# Fitting a helical minibinder to RecX

A phenylalanine sits on a loop of the regulatory protein RecX from Salibacter, beside a helix that presents methionine, alanine and tyrosine. Charged residues border this largely nonpolar patch, and a 65-residue minibinder lays two helices across it. Every structure and binding effect described here comes from computation, not from measurement.

The target sequence, possibly a single domain of RecX: MSFGKQHVYTVQQALTKAMKYCAYQERCQSEVYKKLRDWGMSHNDSEEVLAELISDNFINEERYTEAFVRGKLRSKGWGKLKISYKLKEKQISNYNIDHALKHIEQEEYLSILEREAKTKLKLINSKPDREKKASLLRFLQSKGFENNLIWDWINNNL

The starting binder: MLSPEERRRERRKGKEIAQVIFRAVQDNYQRAFETDDPELKEAYFSAAEDLHEILVKVMEAIRAL

The two are predicted to dock like this:
Amino acid sequence: MSFGKQHVYTVQQALTKAMKYCAYQERCQSEVYKKLRDWGMSHNDSEEVLAELISDNFINEERYTEAFVRGKLRSKGWGKLKISYKLKEKQISNYNIDHALKHIEQEEYLSILEREAKTKLKLINSKPDREKKASLLRFLQSKGFENNLIWDWINNNL
Amino acid sequence: MLSPEERRRERRKGKEIAQVIFRAVQDNYQRAFETDDPELKEAYFSAAEDLHEILVKVMEAIRAL
């Protein structure tokens, strides 16, 4: 199957476009590959552009993963399980995921869990205690926090 | 004129410079996206665009080695 009649960028033209794409925001390899294919590049040309971006350090998956972890933890209040799952969907290596998650300081992580827990509790404060605990457990699980940490917080604060 | 070893050394130096410029482009875009001041936003965005043009020229020069 052909790509159709659209204009096809040369490798050098695509590289210039991709450099700007990577400069706007940290990008992972899978994201840049998809963008190159969306621009109509062949598989082989996309791999060539991608290799050059990696060689020039315009893409760096360790750097991407660190930025992703920090952003999702601090801005979205995601726990490590959800962060890890989303990074695996982006085809980030287990090594980079594990390495970035180890950089999270325990006290910061627990403070974010507590913030998310307290924010949720304000919304469900009128419920009976049993329903509060169940609702909070499900909410924090959906944010990707580990069950032992959720129960530690519930048992010490409710 | 340049030996193969000298060409490799010059490309490596050029790529190090390109990485510095690339990070500056990223930083200016991020500052533009984060500020609510329209004049600062435009200044950061314009600086990022100018630095990107320089980066493209640096990469072209590296390829010519």

Each variant is built on the template, meaning the best design so far, and is compared with it.

## The flanks of the binder's helices

R8A shortens the binder's Arg8, which lies early in helix 1 and has no lasting contact with the target. Following R8A, the binder is predicted to bind about as strongly as before. Alanine makes no contact either, and although the binder's Gln19 comes off the target's Asp56, position 8 seems to lie outside the interface. The template keeps Arg8.

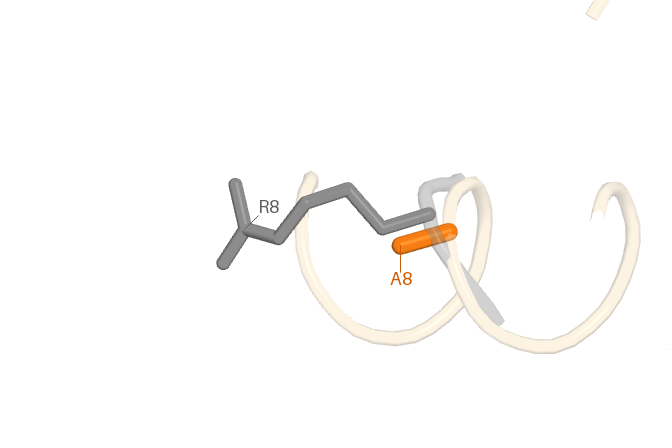
R8A, with the old side chain in gray and the new one in orange; target residues, blue in these close-ups, are too distant to appear here. Each close-up shows one of several predicted models, with close polar atoms joined by dashes; some don't hold up in repeat predictions, and the text doesn't count them.

E49S replaces Glu49 on binder helix 2, which forms a salt bridge with the target's Lys20. Taken on its own, E49S appears neutral for predicted binding, and it is not kept. Serine makes no steady contact, so the bridge probably contributes little. This is common where water competes for both charges.

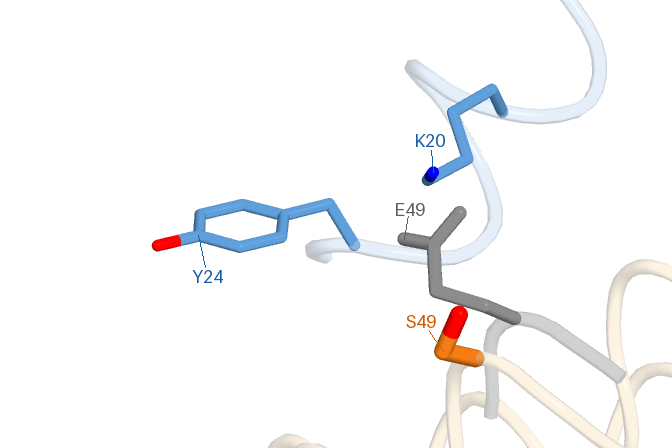
E49S, shown with the target's Lys20 and Tyr24.

A18I enlarges Ala18 on binder helix 1, which only grazes the target's Phe58. As a result of A18I, predicted affinity decreases, and alanine stays. Isoleucine does rest against Phe58, but the binder's Gln19 trades its packing on the target's Asp56 and Asn57 for a hydrogen bond to Asn57. The binder's Gln26 also loses its bond to the backbone of the target's Cys22. The branched side chain may fill one gap at the cost of unseating its neighbors.

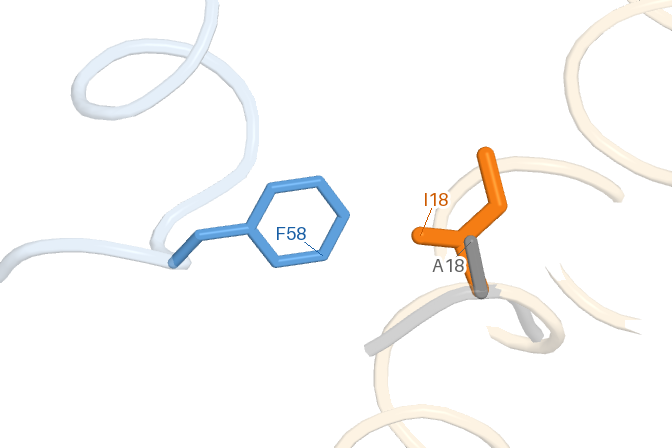
A18I, shown with the target's Phe58.

## Around the target's Tyr24 and Lys20

F33Y adds a hydroxyl to Phe33, which sits far along binder helix 1 and just brushes the target's Tyr24. This variant's predicted affinity probably stays level with the template's. The new tyrosine lies against Tyr24 and hydrogen-bonds to it, while the binder's Val56 settles on the target's Thr16. An exposed hydrogen bond may merely replace one made to water, and the mutation is set aside.

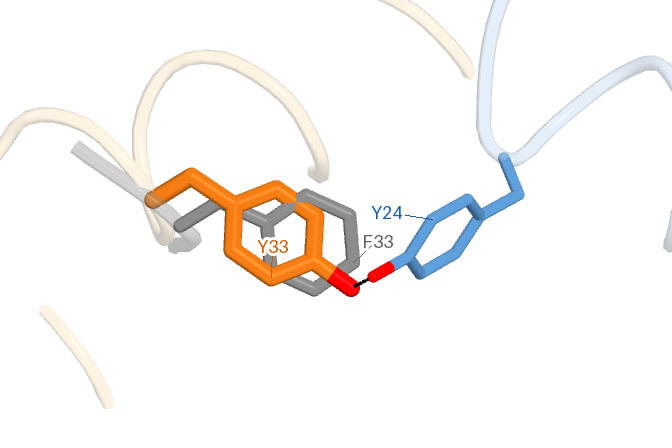
F33Y, shown with the target's Tyr24.

F33R exchanges the same lightly touching phenylalanine for arginine. Following F33R, the binder is predicted to bind the target more strongly, and this variant becomes the template. Arg33 leans on the target's Tyr24 and hydrogen-bonds to its backbone. Elsewhere, the binder's Gln19 leaves the target's Asp56 and bonds to Asn57, and the binder's Arg63 loses its hydrogen bond to the target's Gln12.

Since tyrosine also packs here, the backbone bond is the likelier source of the gain. Tyr24 ends a helix, where exposed carbonyls suit a long, positively charged donor.

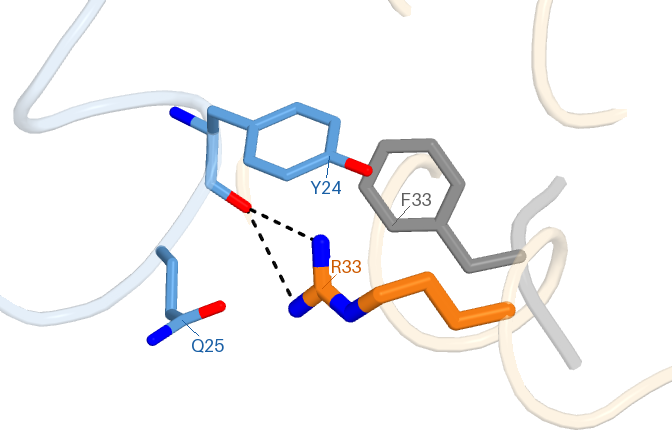
F33R, shown with the target's Tyr24 and Gln25.

E49Q removes the charge that pairs the binder's Glu49 with the target's Lys20, while preserving the side chain's size. By itself, E49Q appears to make no difference to computed binding. Glutamine finds no regular partner, which again suggests that the bridge is dispensable. The binder's Arg33 also stops packing on the target's Tyr24 without evident cost. The template is unchanged.

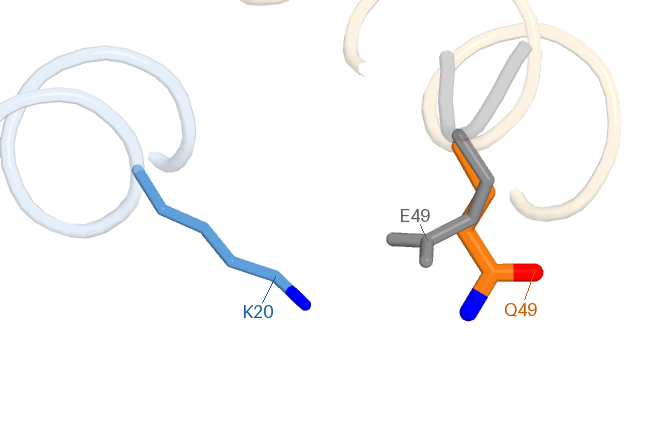
E49Q, shown with the target's Lys20.

## Across the target's Met19, Ala23 and Phe58

H52F replaces His52 on binder helix 2, which rests on the target's Met19 and Lys20. With H52F, predicted affinity increases, and the mutation joins F33R in the template. Phenylalanine retains those contacts and extends to the target's Thr16 and Ala23. It plausibly covers this stretch of helix more fully, without burying histidine's polar ring nitrogens.

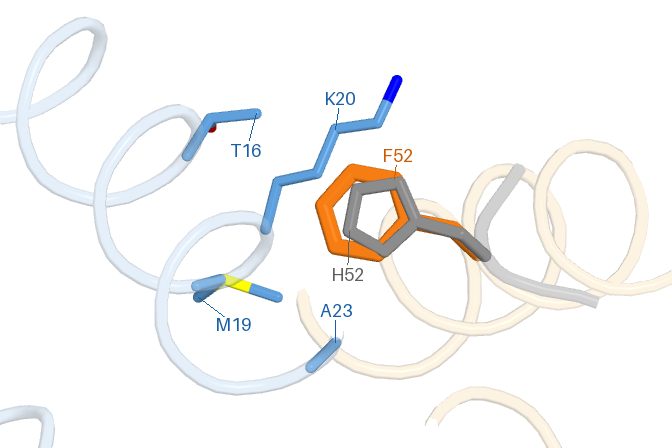
H52F, shown with the target's Thr16, Met19, Lys20 and Ala23.

F22W enlarges the ring of Phe22, the helix 1 residue that nestles against the target's Cys22, Ala23 and Phe58. The variant's computed affinity probably sinks below the template's, so Phe22 remains. Tryptophan touches the same residues, but the binder's Val25 lifts off Ala23. The binder's Gln19 and Gln26 also lose their hydrogen bonds to the backbones of the target's Asn57 and Cys22, respectively. The larger ring may prop the helix away from a surface that phenylalanine already fits.

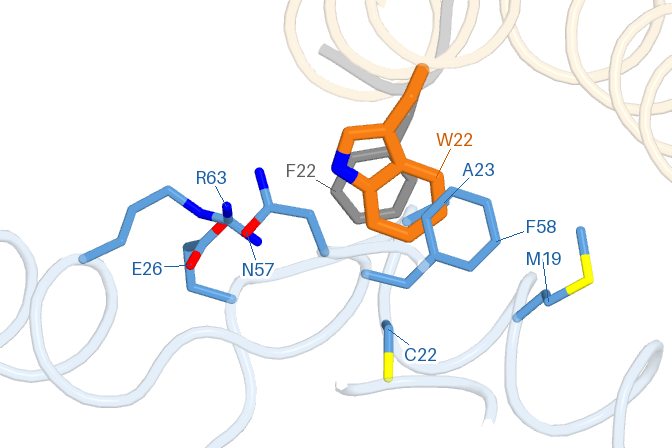
F22W, shown with target residues including Cys22, Ala23 and Phe58.

F52Q puts a polar side chain in place of the binder's Phe52, which spans the target's Thr16, Met19, Lys20 and Ala23. Following F52Q, the binder is expected to hold the target about as tightly as before, and the template keeps phenylalanine. Glutamine packs only on Lys20, but its surroundings adjust. The binder's Glu53 takes over the Lys20 salt bridge from Glu49, its Val56 meets Thr16, and its Gln26 forms a backbone-to-backbone bond with Ala23. Meanwhile, the binder's Arg33 and Leu55 come off the target's Tyr24 and Phe58, respectively.

These exchanges may balance out. An aromatic ring therefore seems to be one way of serving position 52, but not a requirement.

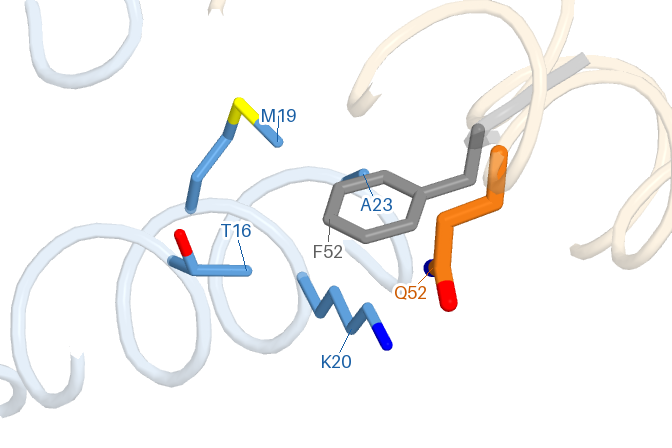
F52Q, shown with the target's Thr16, Met19, Lys20 and Ala23.

I62V trims Ile62, near the end of binder helix 2, which has no persistent target contact. Considered alone, I62V appears binding-neutral in the prediction and is not adopted. Valine likewise stays clear of the target. A salt bridge appears between the binder's Arg63 and the target's Asp56, with no apparent benefit.

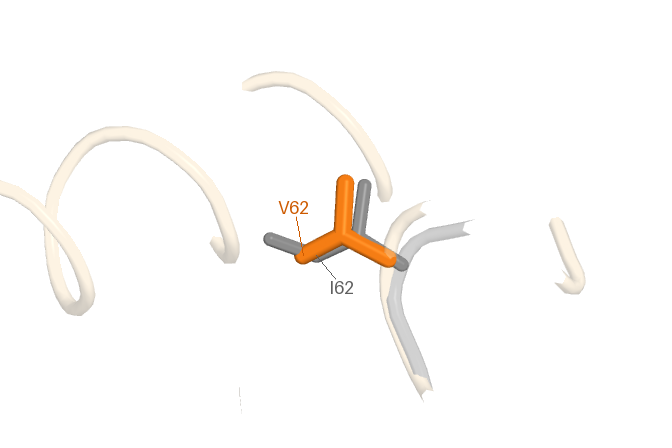
I62V, with no target residue near enough to be drawn.

L55Y substitutes tyrosine for Leu55 on binder helix 2, which packs against the target's Met19 and Phe58. As a result of L55Y, predicted affinity falls steeply, and leucine is retained. Tyrosine scarcely reaches either partner, and the whole binder shifts. Its Tyr29 now meets the target's Lys20, but its Lys15 loses a salt bridge to the target's Asp56, and its Gln19 lets go of the Asp56 and Asn57 backbone. A long, rigid ring with a polar tip probably cannot fit the nonpolar space that leucine fills.

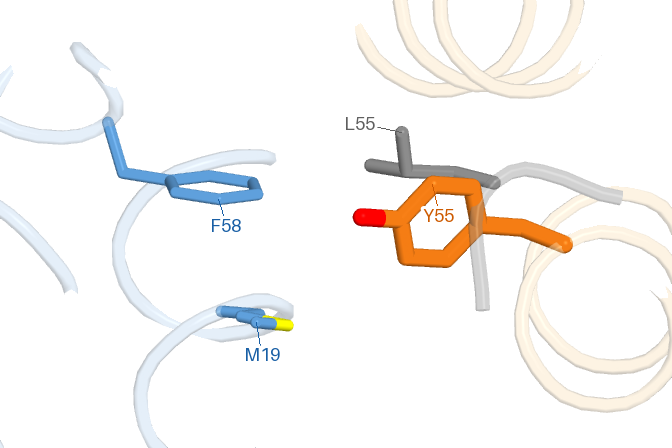
L55Y, shown with the target's Met19 and Phe58.

Y29D places an acid at Tyr29 on binder helix 1, where the ring covers the target's Ala23 and Tyr24. This variant's predicted affinity probably drops far below the template's, so Tyr29 stays. Aspartate still touches Tyr24 but no longer reaches Ala23, and the binder's Val25 replaces Arg33 in packing on Tyr24. The likely cost is lost nonpolar cover, together with a charge that is hard to shield from water. Aspartate also tends to destabilize helices.

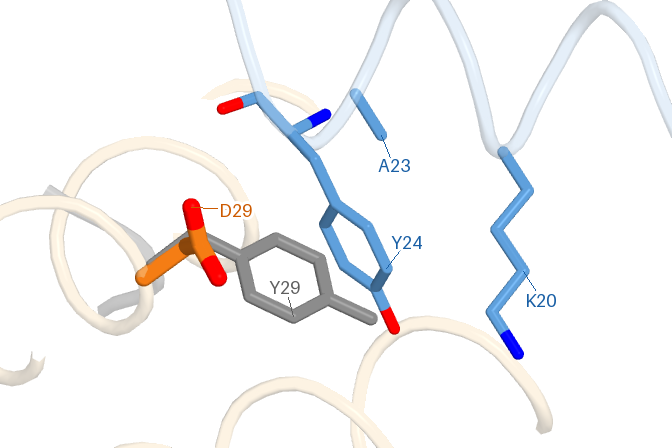
Y29D, shown with the target's Lys20, Ala23 and Tyr24.

## The target's charged rim and the surface it encloses

R23D reverses the charge of Arg23 on binder helix 1, which pairs with the target's Glu26 but also lies near the target's positive Arg63. Following R23D, modelled binding is about as strong as before, and the template is unchanged. Aspartate has no stable contact, so losing an attraction and a repulsion together may cancel out. The binder's own Arg63 gains a bridge to the target's Asp56, while its Gln19 loses its bonds to the backbone of that aspartate and Asn57.

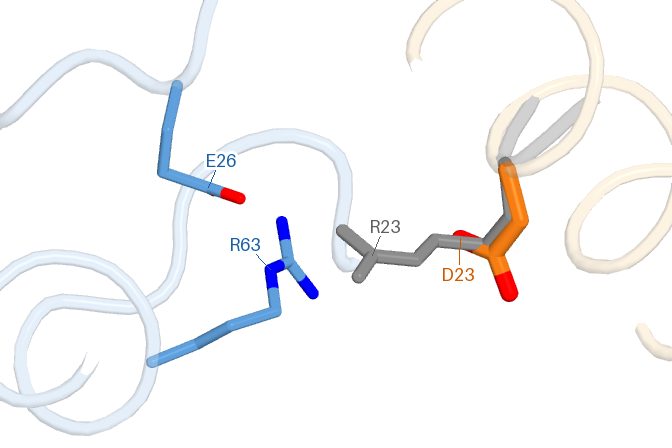
R23D, shown with the target's Glu26 and Arg63.

E49N swaps the binder's Glu49, the salt-bridge partner of the target's Lys20, for a shorter amide. In isolation, E49N appears to leave predicted binding where it was, and it is not carried forward. Asparagine makes only glancing contact with Lys20. As with serine and glutamine, giving up this charge seems to cost little.

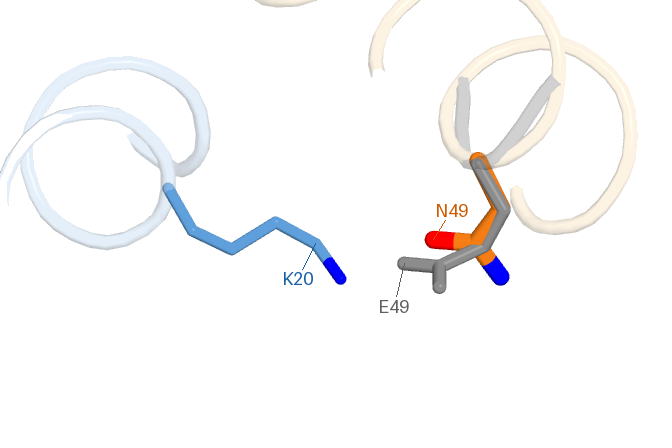
E49N, shown with the target's Lys20.

V56L lengthens Val56 on binder helix 2, which skims the target's Thr16 and Met19. With V56L, computed affinity holds, and the template keeps valine. Leucine packs on both residues and the binder's Tyr29 reaches the target's Lys20, but the binder's Met59 loses touch with Met19. Contact may simply have passed from one side chain to another.

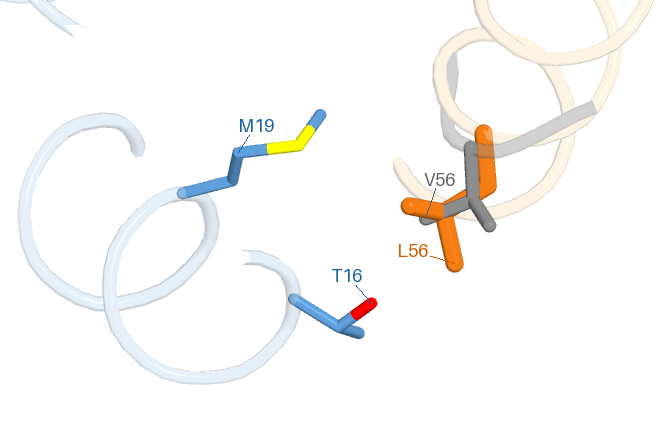
V56L, shown with the target's Thr16 and Met19.

F22M replaces the binder's Phe22, seated on the target's Cys22, Ala23 and Phe58, with a flexible nonpolar chain. The variant's predicted affinity probably slips below the template's, and Phe22 is retained. Methionine keeps the same partners, but the binder's Leu55 comes off the target's Met19, and its Gln19 loses the bond to the target's Asn57 backbone. Together with the tryptophan result, this suggests that the site distinguishes size and shape, even among nonpolar residues.

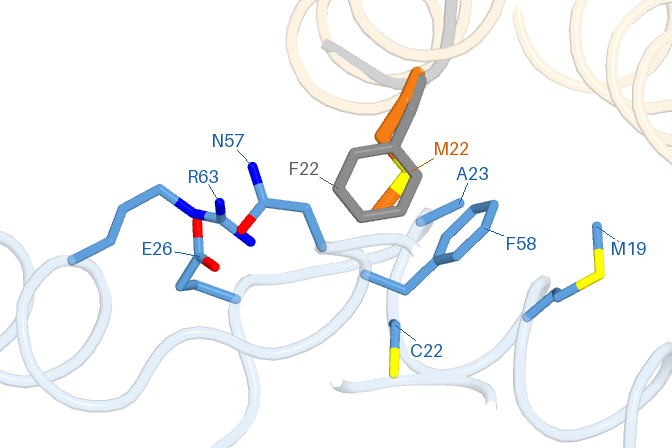
F22M, shown with target residues including Cys22, Ala23 and Phe58.

## The interface as a whole

The best design is F33R/H52F. It is predicted to bind far more strongly than the starting binder, and its interface is modelled with confidence.

Its sequence: MLSPEERRRERRKGKEIAQVIFRAVQDNYQRARETDDPELKEAYFSAAEDLFEILVKVMEAIRAL

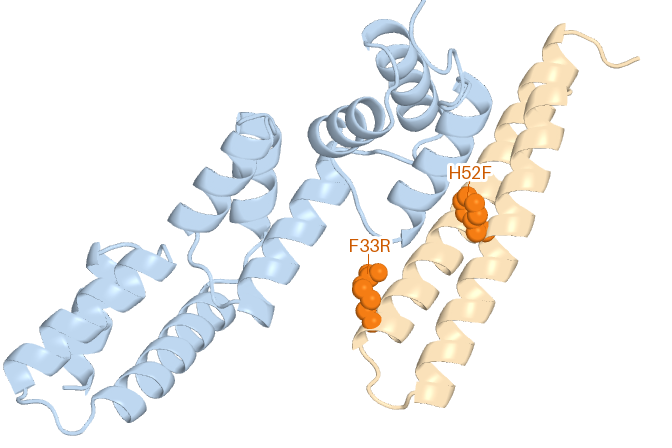
The final complex, with the target in pale blue, the binder in pale orange and the side chains that differ from the start as orange spheres.

The predictions favor close-fitting cover over the target's Met19, Cys22, Ala23, Tyr24 and Phe58. On the binder, that means phenylalanine at 22, leucine at 55 and tyrosine at 29, with a small residue at 18. They also favor arginine at 33, reaching the Tyr24 backbone, and phenylalanine over histidine at 52, although glutamine does about as well as phenylalanine there. The binder's Lys15, Gln19, Val25, Gln26 and Met59 complete the modelled interface but are not tested directly.

The rim appears more forgiving, since the salt bridges from binder positions 23 and 49 can each be lost without a predicted penalty. The changes to avoid are extra bulk at 18, 22 or 55, a flexible substitute for the ring at 22, and a short, charged side chain at 29.